The target is bacterial D-ribose pyranase.

Target sequence: MLKNIHPLIGPELLSALARMGHGDTLAVVDNNYPAYAAGVPVVRLDGVDVVTAVDAILTLLPIDDFEPEPVARMGVVGDPDAVPPVAREVGDVVERVEGRQVRVRVVERFDFYAEARRASVVVATGETRAYGCFLLTKGVIRL

Starting minibinder sequence: GMTRAELEKLTIAEEEALGARLEVQILAAIEVRDAYRRRGEPESPEDRAHRLALYAQFDLVHLVYNRKQ

Modelled complex:
């Protein structure tokens, strides 16, 4: 363990975060996410729900404020207007940490898989609720 | 496309390889759909049916794969 680094951020995740540039994305996904769809490095946080994982990641990762919708979520199949509780909870964490409204784009499931293949890393969590999949766009550090 | 019974005969590694190949085909089918969108046209019924069939195959592979885990 390191001082000032969240305990959930192990060496693989820390390295992945450090390599990300402005505009790069990170996917955080639930336990039903097909591993073979990733196509990019996967870091596992077994036994950790997605809200807890996002909260930990955001201790280091700034969310972009150049893109109008810097966070994406997986849409409910057949009902893209539905907002599952997990999506509301993640949105609340992002807004709390960023101290501002952050718009969330809804992405159809197969489009989500396609976008996640362009992410810098996929963080696979133990989230058991459906549609617990998100893309976070890295912003800039502001002093 | 492969049936559930045929998929159940595959090894875990073969199912992973099949899932990865289906994802590549799905990415191509999505690009075809997106080309229609850039032209302001509806996706043809044939191209839409092909894309949705790939989605169904991907989902079936995922279902069988998860049961072997």
């Amino acid at each position: 363990m390191l001082k000032n680094i969240h305990p959930l951020i192990g060496p693989e995740l820390l390295s992945a975060l450090a390599r990300m540039g402005h505009g790069d994305t990170l996917a955080v996904v639930d336990n039903n996410y097909p591993a073979y769809a990733a196509g990019v490095p996967v870091v596992r946080l077994d036994g950790v729900d997605v809200v807890t994982a996002v909260d930990a990641i955001l201790t280091l990762l700034p969310i972009d404020d150049f893109e109008p919708e810097p966070v994406a979520r997986m849409g409910v199949v057949g009902d893209p207007d539905a907002v599952p509780p997990v999506a509301r909870e993640v949105g609340d964490v992002v807004e709390r940490v960023e101290g501002r409204q952050v718009r969330v784009r809804v992405v159809e499931r197969f489009d989500f898989y396609a976008e996640a293949r362009r992410a810098s890393v996929v963080v696979a969590t133990g989230e058991t609720r459906a549609y617990g999949c998100f893309l976070l766009t890295k912003g800039v550090i502001r002093l | 496309g492969m049936t559930r019974a045929e998929l159940e005969k595959l090894t875990i590694a073969e199912e992973e390889a099949l899932g990865a190949r289906l994802e590549v085909q799905i990415l191509a089918a999505i690009e075809v759909r997106d080309a229609y969108r850039r032209r302001g046209e509806p996706e043809s019924p044939e191209d839409r049916a092909h894309r949705l069939a790939l989605y169904a195959q991907f989902d079936l592979v995922h279902l069988v794969y998860n049961r072997k885990q």

Every gain, loss and unchanged result described here is a computed estimate rather than a measurement, and so is every structure.

## Trial 1: H62L

What happens when H62, on the binder's third helix, becomes leucine?

Prediction: H62L is expected to be a much weaker binder than the starting design, our first baseline. The histidine hydrogen-bonds to the backbone of target N32, rests against N32, P34 and Y36, and has a backbone hydrogen bond with Y36. The variant cannot be placed reliably on the target. Leucine's side chain forms no hydrogen bonds, which may be part of the cost.

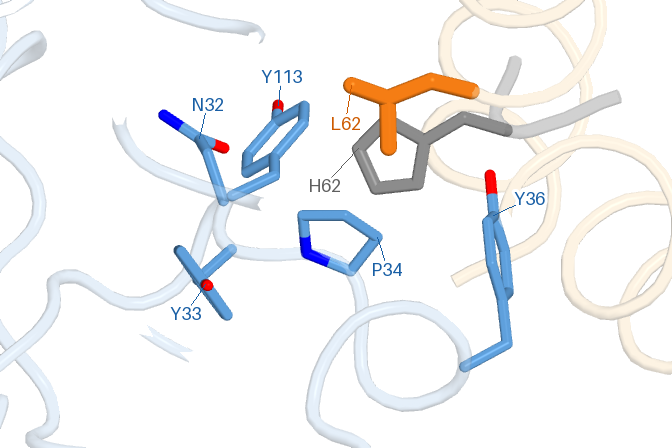
H62L, with the old side chain in gray, the new one in orange, and target N32, Y33, P34, Y36 and Y113 in blue. Dashes in these pictures mark polar contacts in a single prediction; a bond that most other predictions lack is treated as absent in the text.

## Trial 2: Y55W

How does the binder fare with a larger aromatic ring, tryptophan, in place of Y55 on the same helix?

Prediction: Y55W is computed to be strongly unfavorable. In the baseline, the tyrosine lies against target F110, while the variant has no dependable bound arrangement. The larger ring may be hard to accommodate in this design, though that is only an inference.

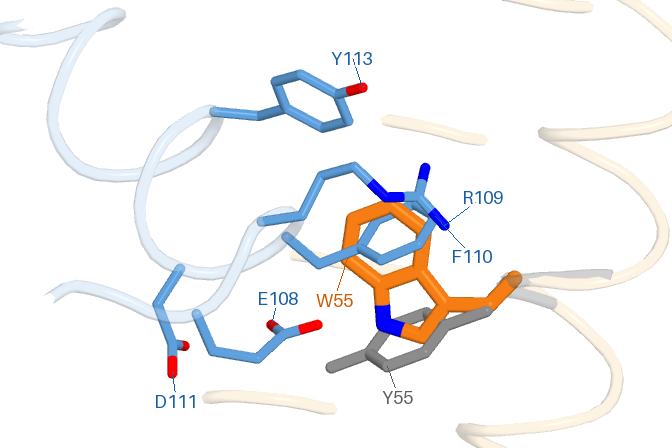
Y55W laid onto the earlier design's pose, near target R109, F110, D111 and Y113.

## Trial 3: E16R

What does reversing a charge do, with arginine replacing E16 on the binder's second helix?

Prediction: E16R is predicted to bind far more weakly. The glutamate leans on target Y36 and has no salt bridge to the target, so a broken ion pair across the interface is not the explanation. The variant's placement is uncertain, but arginine's length or positive charge may suit this spot poorly.

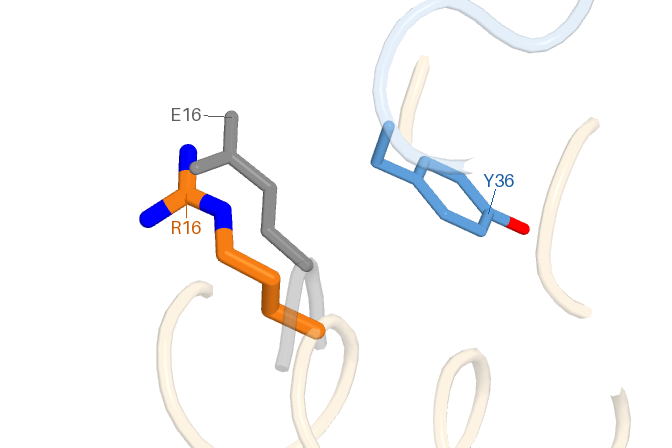
E16R beside target Y36.

## Trial 4: F58L

Suppose F58, on the binder's third helix, stays hydrophobic but shrinks to leucine: what follows?

Prediction: Much weaker binding is expected for F58L. The phenylalanine touches P34, Y36 and A37 in a target loop, as well as F110 and Y113 in a target helix. No trustworthy complex emerges with leucine, which is plausibly too small to span both surfaces.

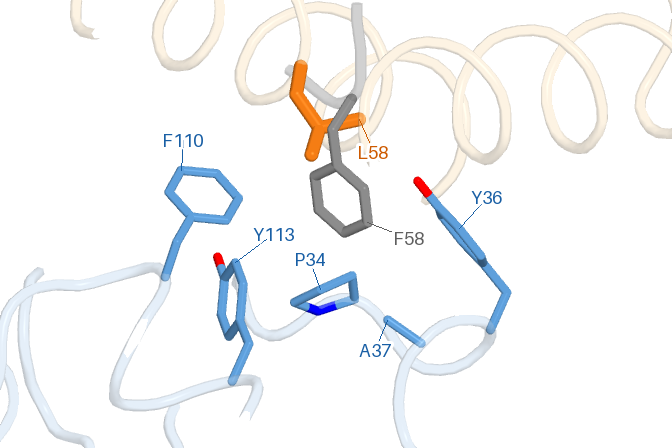
F58L among target P34, Y36, A37, F110 and Y113.

## Trial 5: F58W

And if binder F58 grows to tryptophan instead?

Prediction: F58W is computed to be highly unfavorable. Tryptophan keeps an aromatic face for the space between the target's loop and helix, yet the model cannot settle the variant there. With a smaller and a larger side chain both faring badly, this site appears to select for something close to phenylalanine's size and shape.

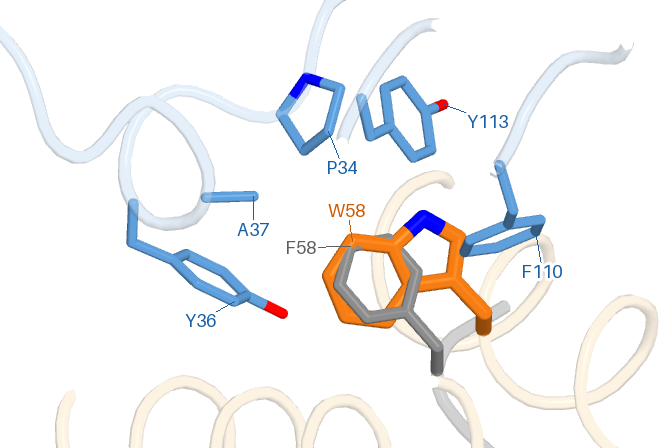
F58W with target P34, Y36, A37, F110 and Y113.

## Trial 6: Y55I

What comes of exchanging the ring of binder Y55 for a branched isoleucine?

Prediction: Y55I is expected to bind far more weakly than the baseline. The tyrosine's contact with target F110 gives way to an unresolved interface. Isoleucine branches close to the backbone and might sit awkwardly in this helix, but the contacts do not establish a cause.

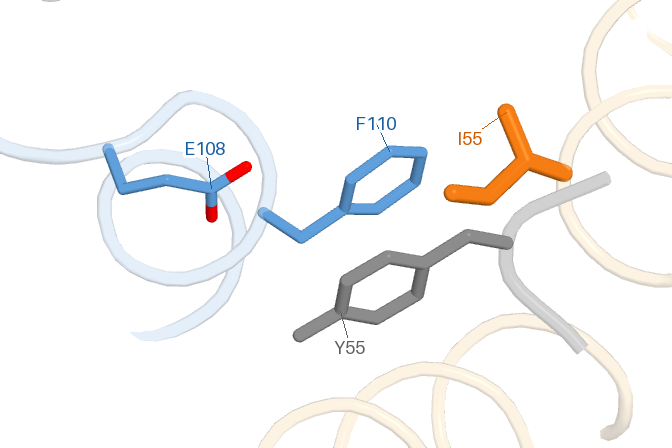
Y55I near target E108 and F110.

## Trial 7: L27Q

How does a polar glutamine do in place of L27, on the binder's second helix?

Prediction: A much weaker binder is expected from L27Q. Leucine sits against target A114 and R117, whereas the variant finds no convincing position. Alanine's methyl group and the stem of arginine offer a nonpolar surface, which would probably repay an amide poorly for the water it must shed.

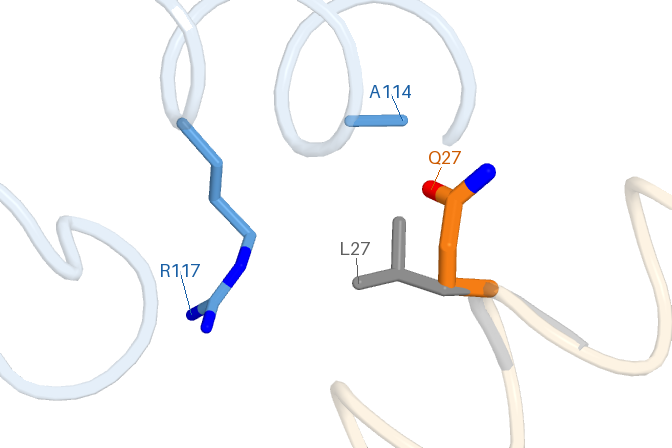
L27Q superimposed on the earlier design's pose, with target A114 and R117.

## Trial 8: Y55E

What if binder Y55 becomes a negatively charged glutamate?

Prediction: Y55E is computed to be very unfavorable. The ring that meets target F110 is gone, and the complex is too uncertain to show what glutamate does instead. Three quite different replacements have now fared badly in the starting design, with no single chemical property to explain them all.

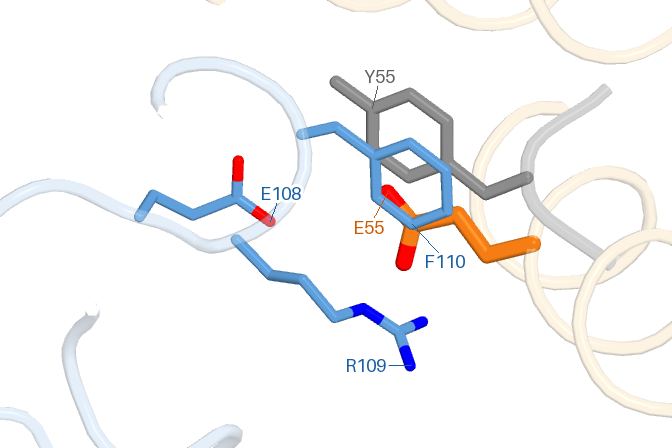
Y55E alongside target E108, R109 and F110.

## Trial 9: D59N

Does it matter if D59, on the binder's third helix, becomes the similarly shaped asparagine?

Prediction: D59N is predicted to bind much more weakly. The aspartate forms a salt bridge with target R109 and also touches F110. Asparagine keeps the size but removes the charge, and the variant has no reliable binding mode, which suggests that the ion pair matters.

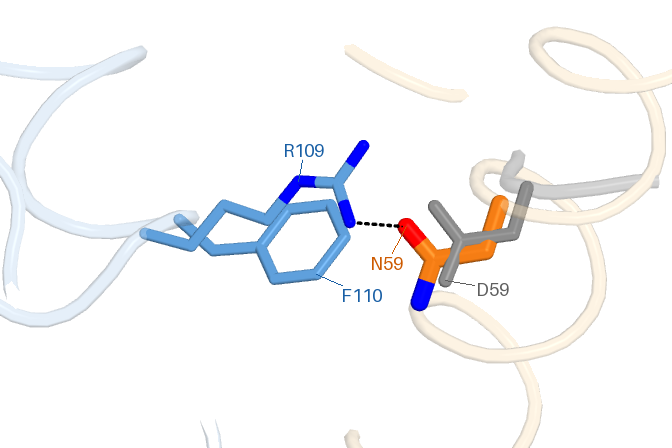
D59N next to target R109 and F110.

## Trial 10: D59L

What about a hydrophobic leucine at binder D59?

Prediction: For D59L, the computed effect is strongly unfavorable. Leucine could in principle lie against target F110, but it cannot pair with R109, and the model yields no clear complex. Both uncharged replacements point to a need for the negative charge.

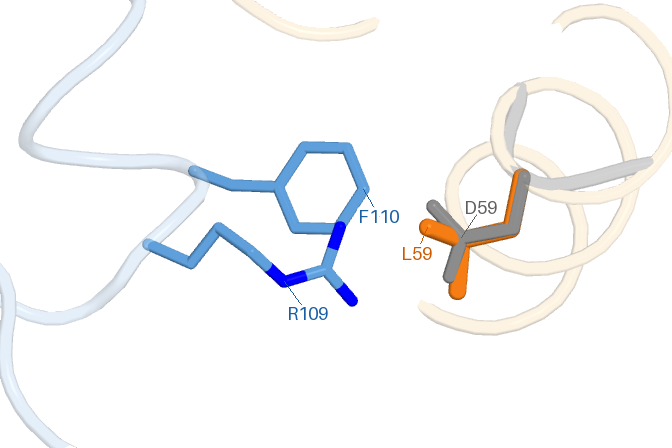
D59L overlaid on the earlier design's pose, beside target R109 and F110.

## Trial 11: L27V

What is the effect of shortening binder L27 to valine?

Prediction: L27V is predicted to bind far more tightly, and it becomes the baseline. Leucine reaches both A114 and R117 of the target, while valine rests on A114 alone. Losing a contact does not itself explain the gain. One possibility is that a nonpolar side chain branched near the backbone fits more comfortably against the target helix.

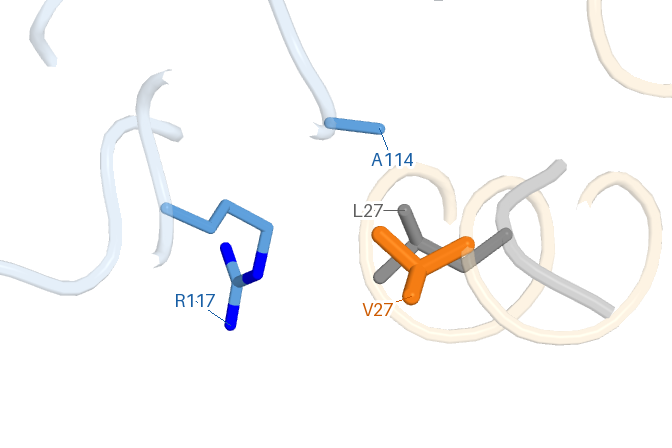
L27V facing target A114 and R117.

## Trial 12: H62F

With V27 in place, how does the binder respond when H62 becomes another flat ring, phenylalanine?

Prediction: H62F is expected to be a far weaker binder. In this baseline, histidine hydrogen-bonds to target Y36 and the backbone of N32 while lying against P34 and Y36. With phenylalanine, the bound position is in doubt. As with leucine, the likely lesson is that nonpolar bulk cannot replace histidine's hydrogen bonds.

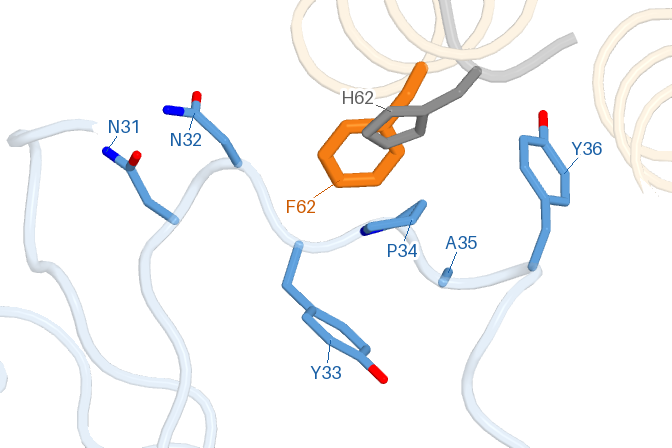
H62F beside target residues N31 through Y36.

## Trial 13: E23M

What happens when E23, on the binder's second helix, trades its charge for methionine's flexible nonpolar chain?

Prediction: E23M is computed to be favorable, making L27V+E23M the baseline. Glutamate touches only target R117, whereas methionine keeps that contact and adds A37 and Y113. Nearby, binder F58 gains a contact with target Y36 and loses one with Y113. The benefit probably comes from methionine covering nonpolar surface between the target's loop and helix.

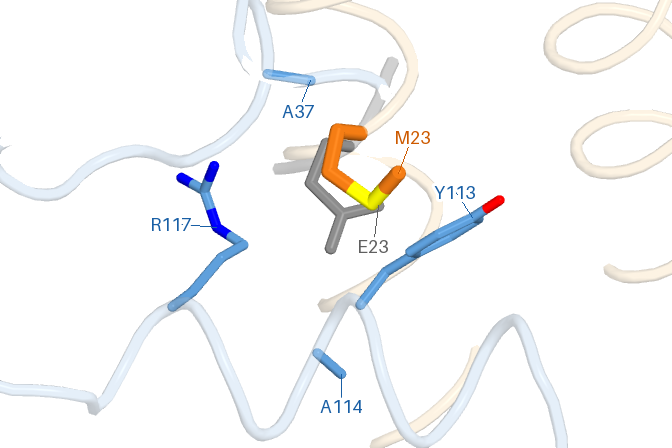
E23M among target A37, Y113, A114 and R117.

## Trial 14: Y55M

On this baseline, what does methionine do in place of binder Y55?

Prediction: Y55M is expected to bind about as well as the baseline, so tyrosine stays. Methionine meets target F110 just as tyrosine does, suggesting that a ring is not required in this design. The earlier mutations here were made on a different baseline, so the tolerance could come from methionine itself or from the changed interface around it.

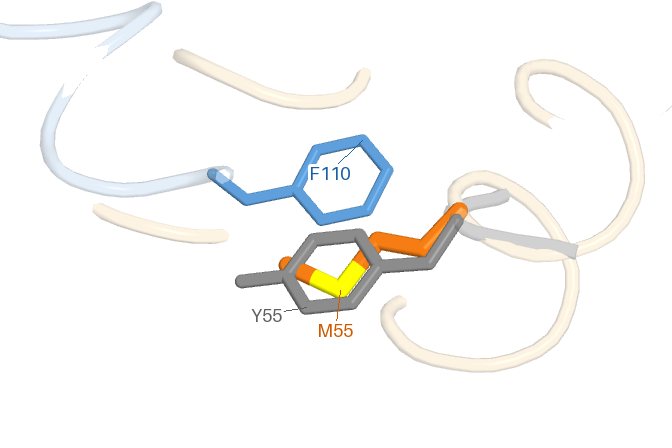
Y55M against target F110.

## Trial 15: G19L

What follows from giving G19, on the binder's second helix, a leucine side chain?

Prediction: G19L is predicted to bind more weakly, and glycine is kept. Glycine only grazes target Y36 and A37. Leucine makes a fuller contact with Y36, but binder F58 loses its packing against target Y36 and A37, and binder H62 loses its packing against Y36. The added bulk seems to buy its own contact at its neighbors' expense.

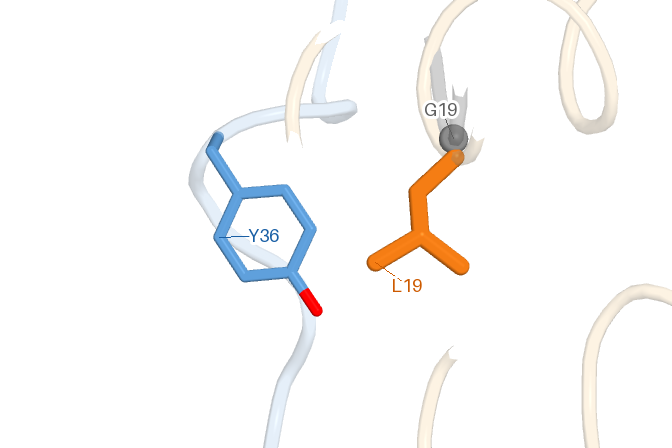
G19L next to target Y36.

## Trial 16: E16I

How does an uncharged isoleucine fare at binder E16?

Prediction: E16I is computed to be roughly neutral and is not carried forward. Isoleucine leans on target Y36 as glutamate does, so the negative charge looks dispensable here. Arginine's earlier result may reflect its own length or charge, or the different baseline.

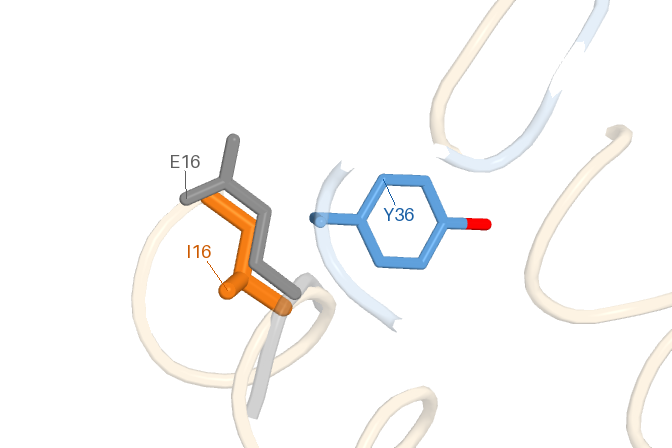
E16I alongside target Y36.

## Trial 17: V24W

What if V24, on the binder's second helix, is enlarged to tryptophan?

Prediction: Little change in binding is expected from V24W, and the baseline keeps valine. Both side chains merely brush target R117. The position appears to lie at the rim of the interface, where a large ring adds little useful contact.

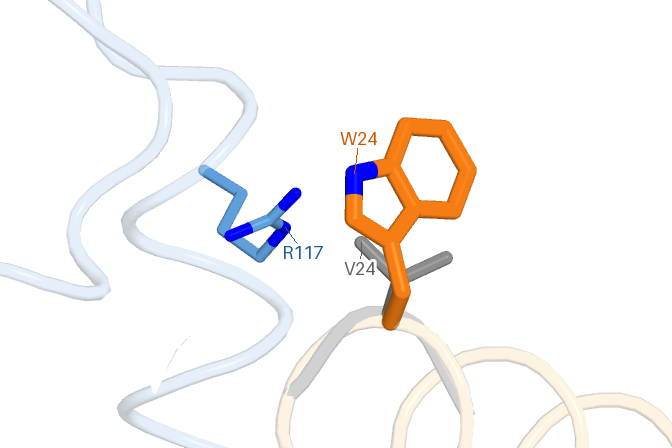
V24W near target R117.

## Trial 18: V27I

Does adding one carbon to binder V27, making it isoleucine, change anything?

Prediction: V27I is predicted to bind about as tightly as the baseline, so valine remains. Isoleucine keeps the contact with target A114 and also reaches R117, as leucine did. Touching R117 therefore seems not to decide the outcome. The branching near the backbone that valine and isoleucine share may matter more.

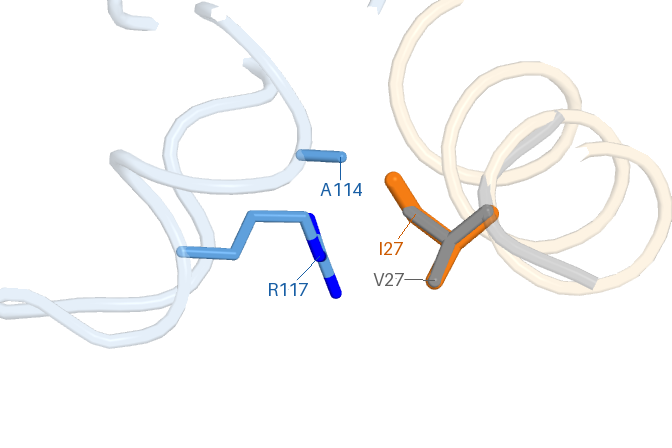
V27I with target A114 and R117.

## Trial 19: Y55D

What happens when binder Y55 becomes a short, charged aspartate?

Prediction: The computed effect of Y55D is about neutral, and tyrosine is retained. Aspartate still touches target F110. Its close relative glutamate was computed to be very unfavorable in the starting design, which hints that this position matters less once V27 and M23 are present. No replacement here was tried on both baselines, so that remains an inference.

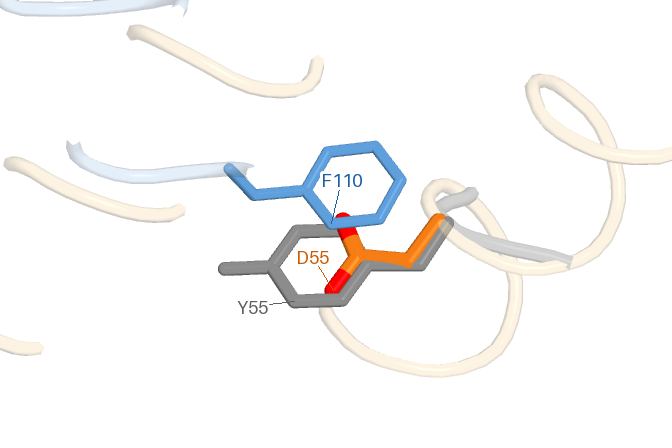
Y55D beside target F110.

## What the target wants

The best design overall is L27V+E23M, which is predicted to bind far more tightly than the start and has a confidently modelled interface.

Final sequence: GMTRAELEKLTIAEEEALGARLMVQIVAAIEVRDAYRRRGEPESPEDRAHRLALYAQFDLVHLVYNRKQ

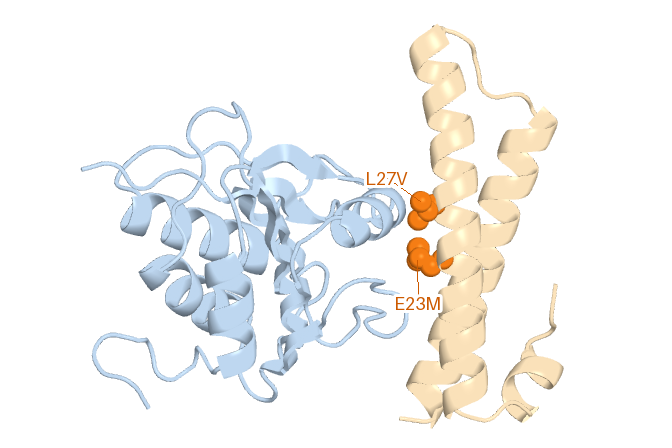
The whole final complex, with the target in pale blue, the binder in pale orange, and the side chains changed by L27V+E23M as orange spheres.

The predictions favor a binder that covers both the target loop from N32 to A37 and the target helix from R109 to R117. At the center, they favor phenylalanine at binder position 58 and a flexible nonpolar methionine at 23, each touching both surfaces. At binder position 27, they favor valine or isoleucine against target A114.

Around this core, the preferred polar residues are binder H62, hydrogen-bonded to target N32 and Y36, and binder D59, paired with target R109. The final model also has binder I26 and I30 on target F110, binder Y65 on target Y36, a salt bridge from binder R33 to target D111, and a hydrogen bond from binder N66 to target N32, though no trial tests these. On the final baseline, binder positions 16, 24 and 55 accept the replacements tried without a predicted gain.

The predictions argue against resizing binder F58, making H62 nonpolar, removing the charge of D59, placing glutamine or leucine at 27, or crowding G19 with leucine. Arginine at 16 and tryptophan, isoleucine or glutamate at 55 also call for caution, as each is computed to be strongly unfavorable in the starting design.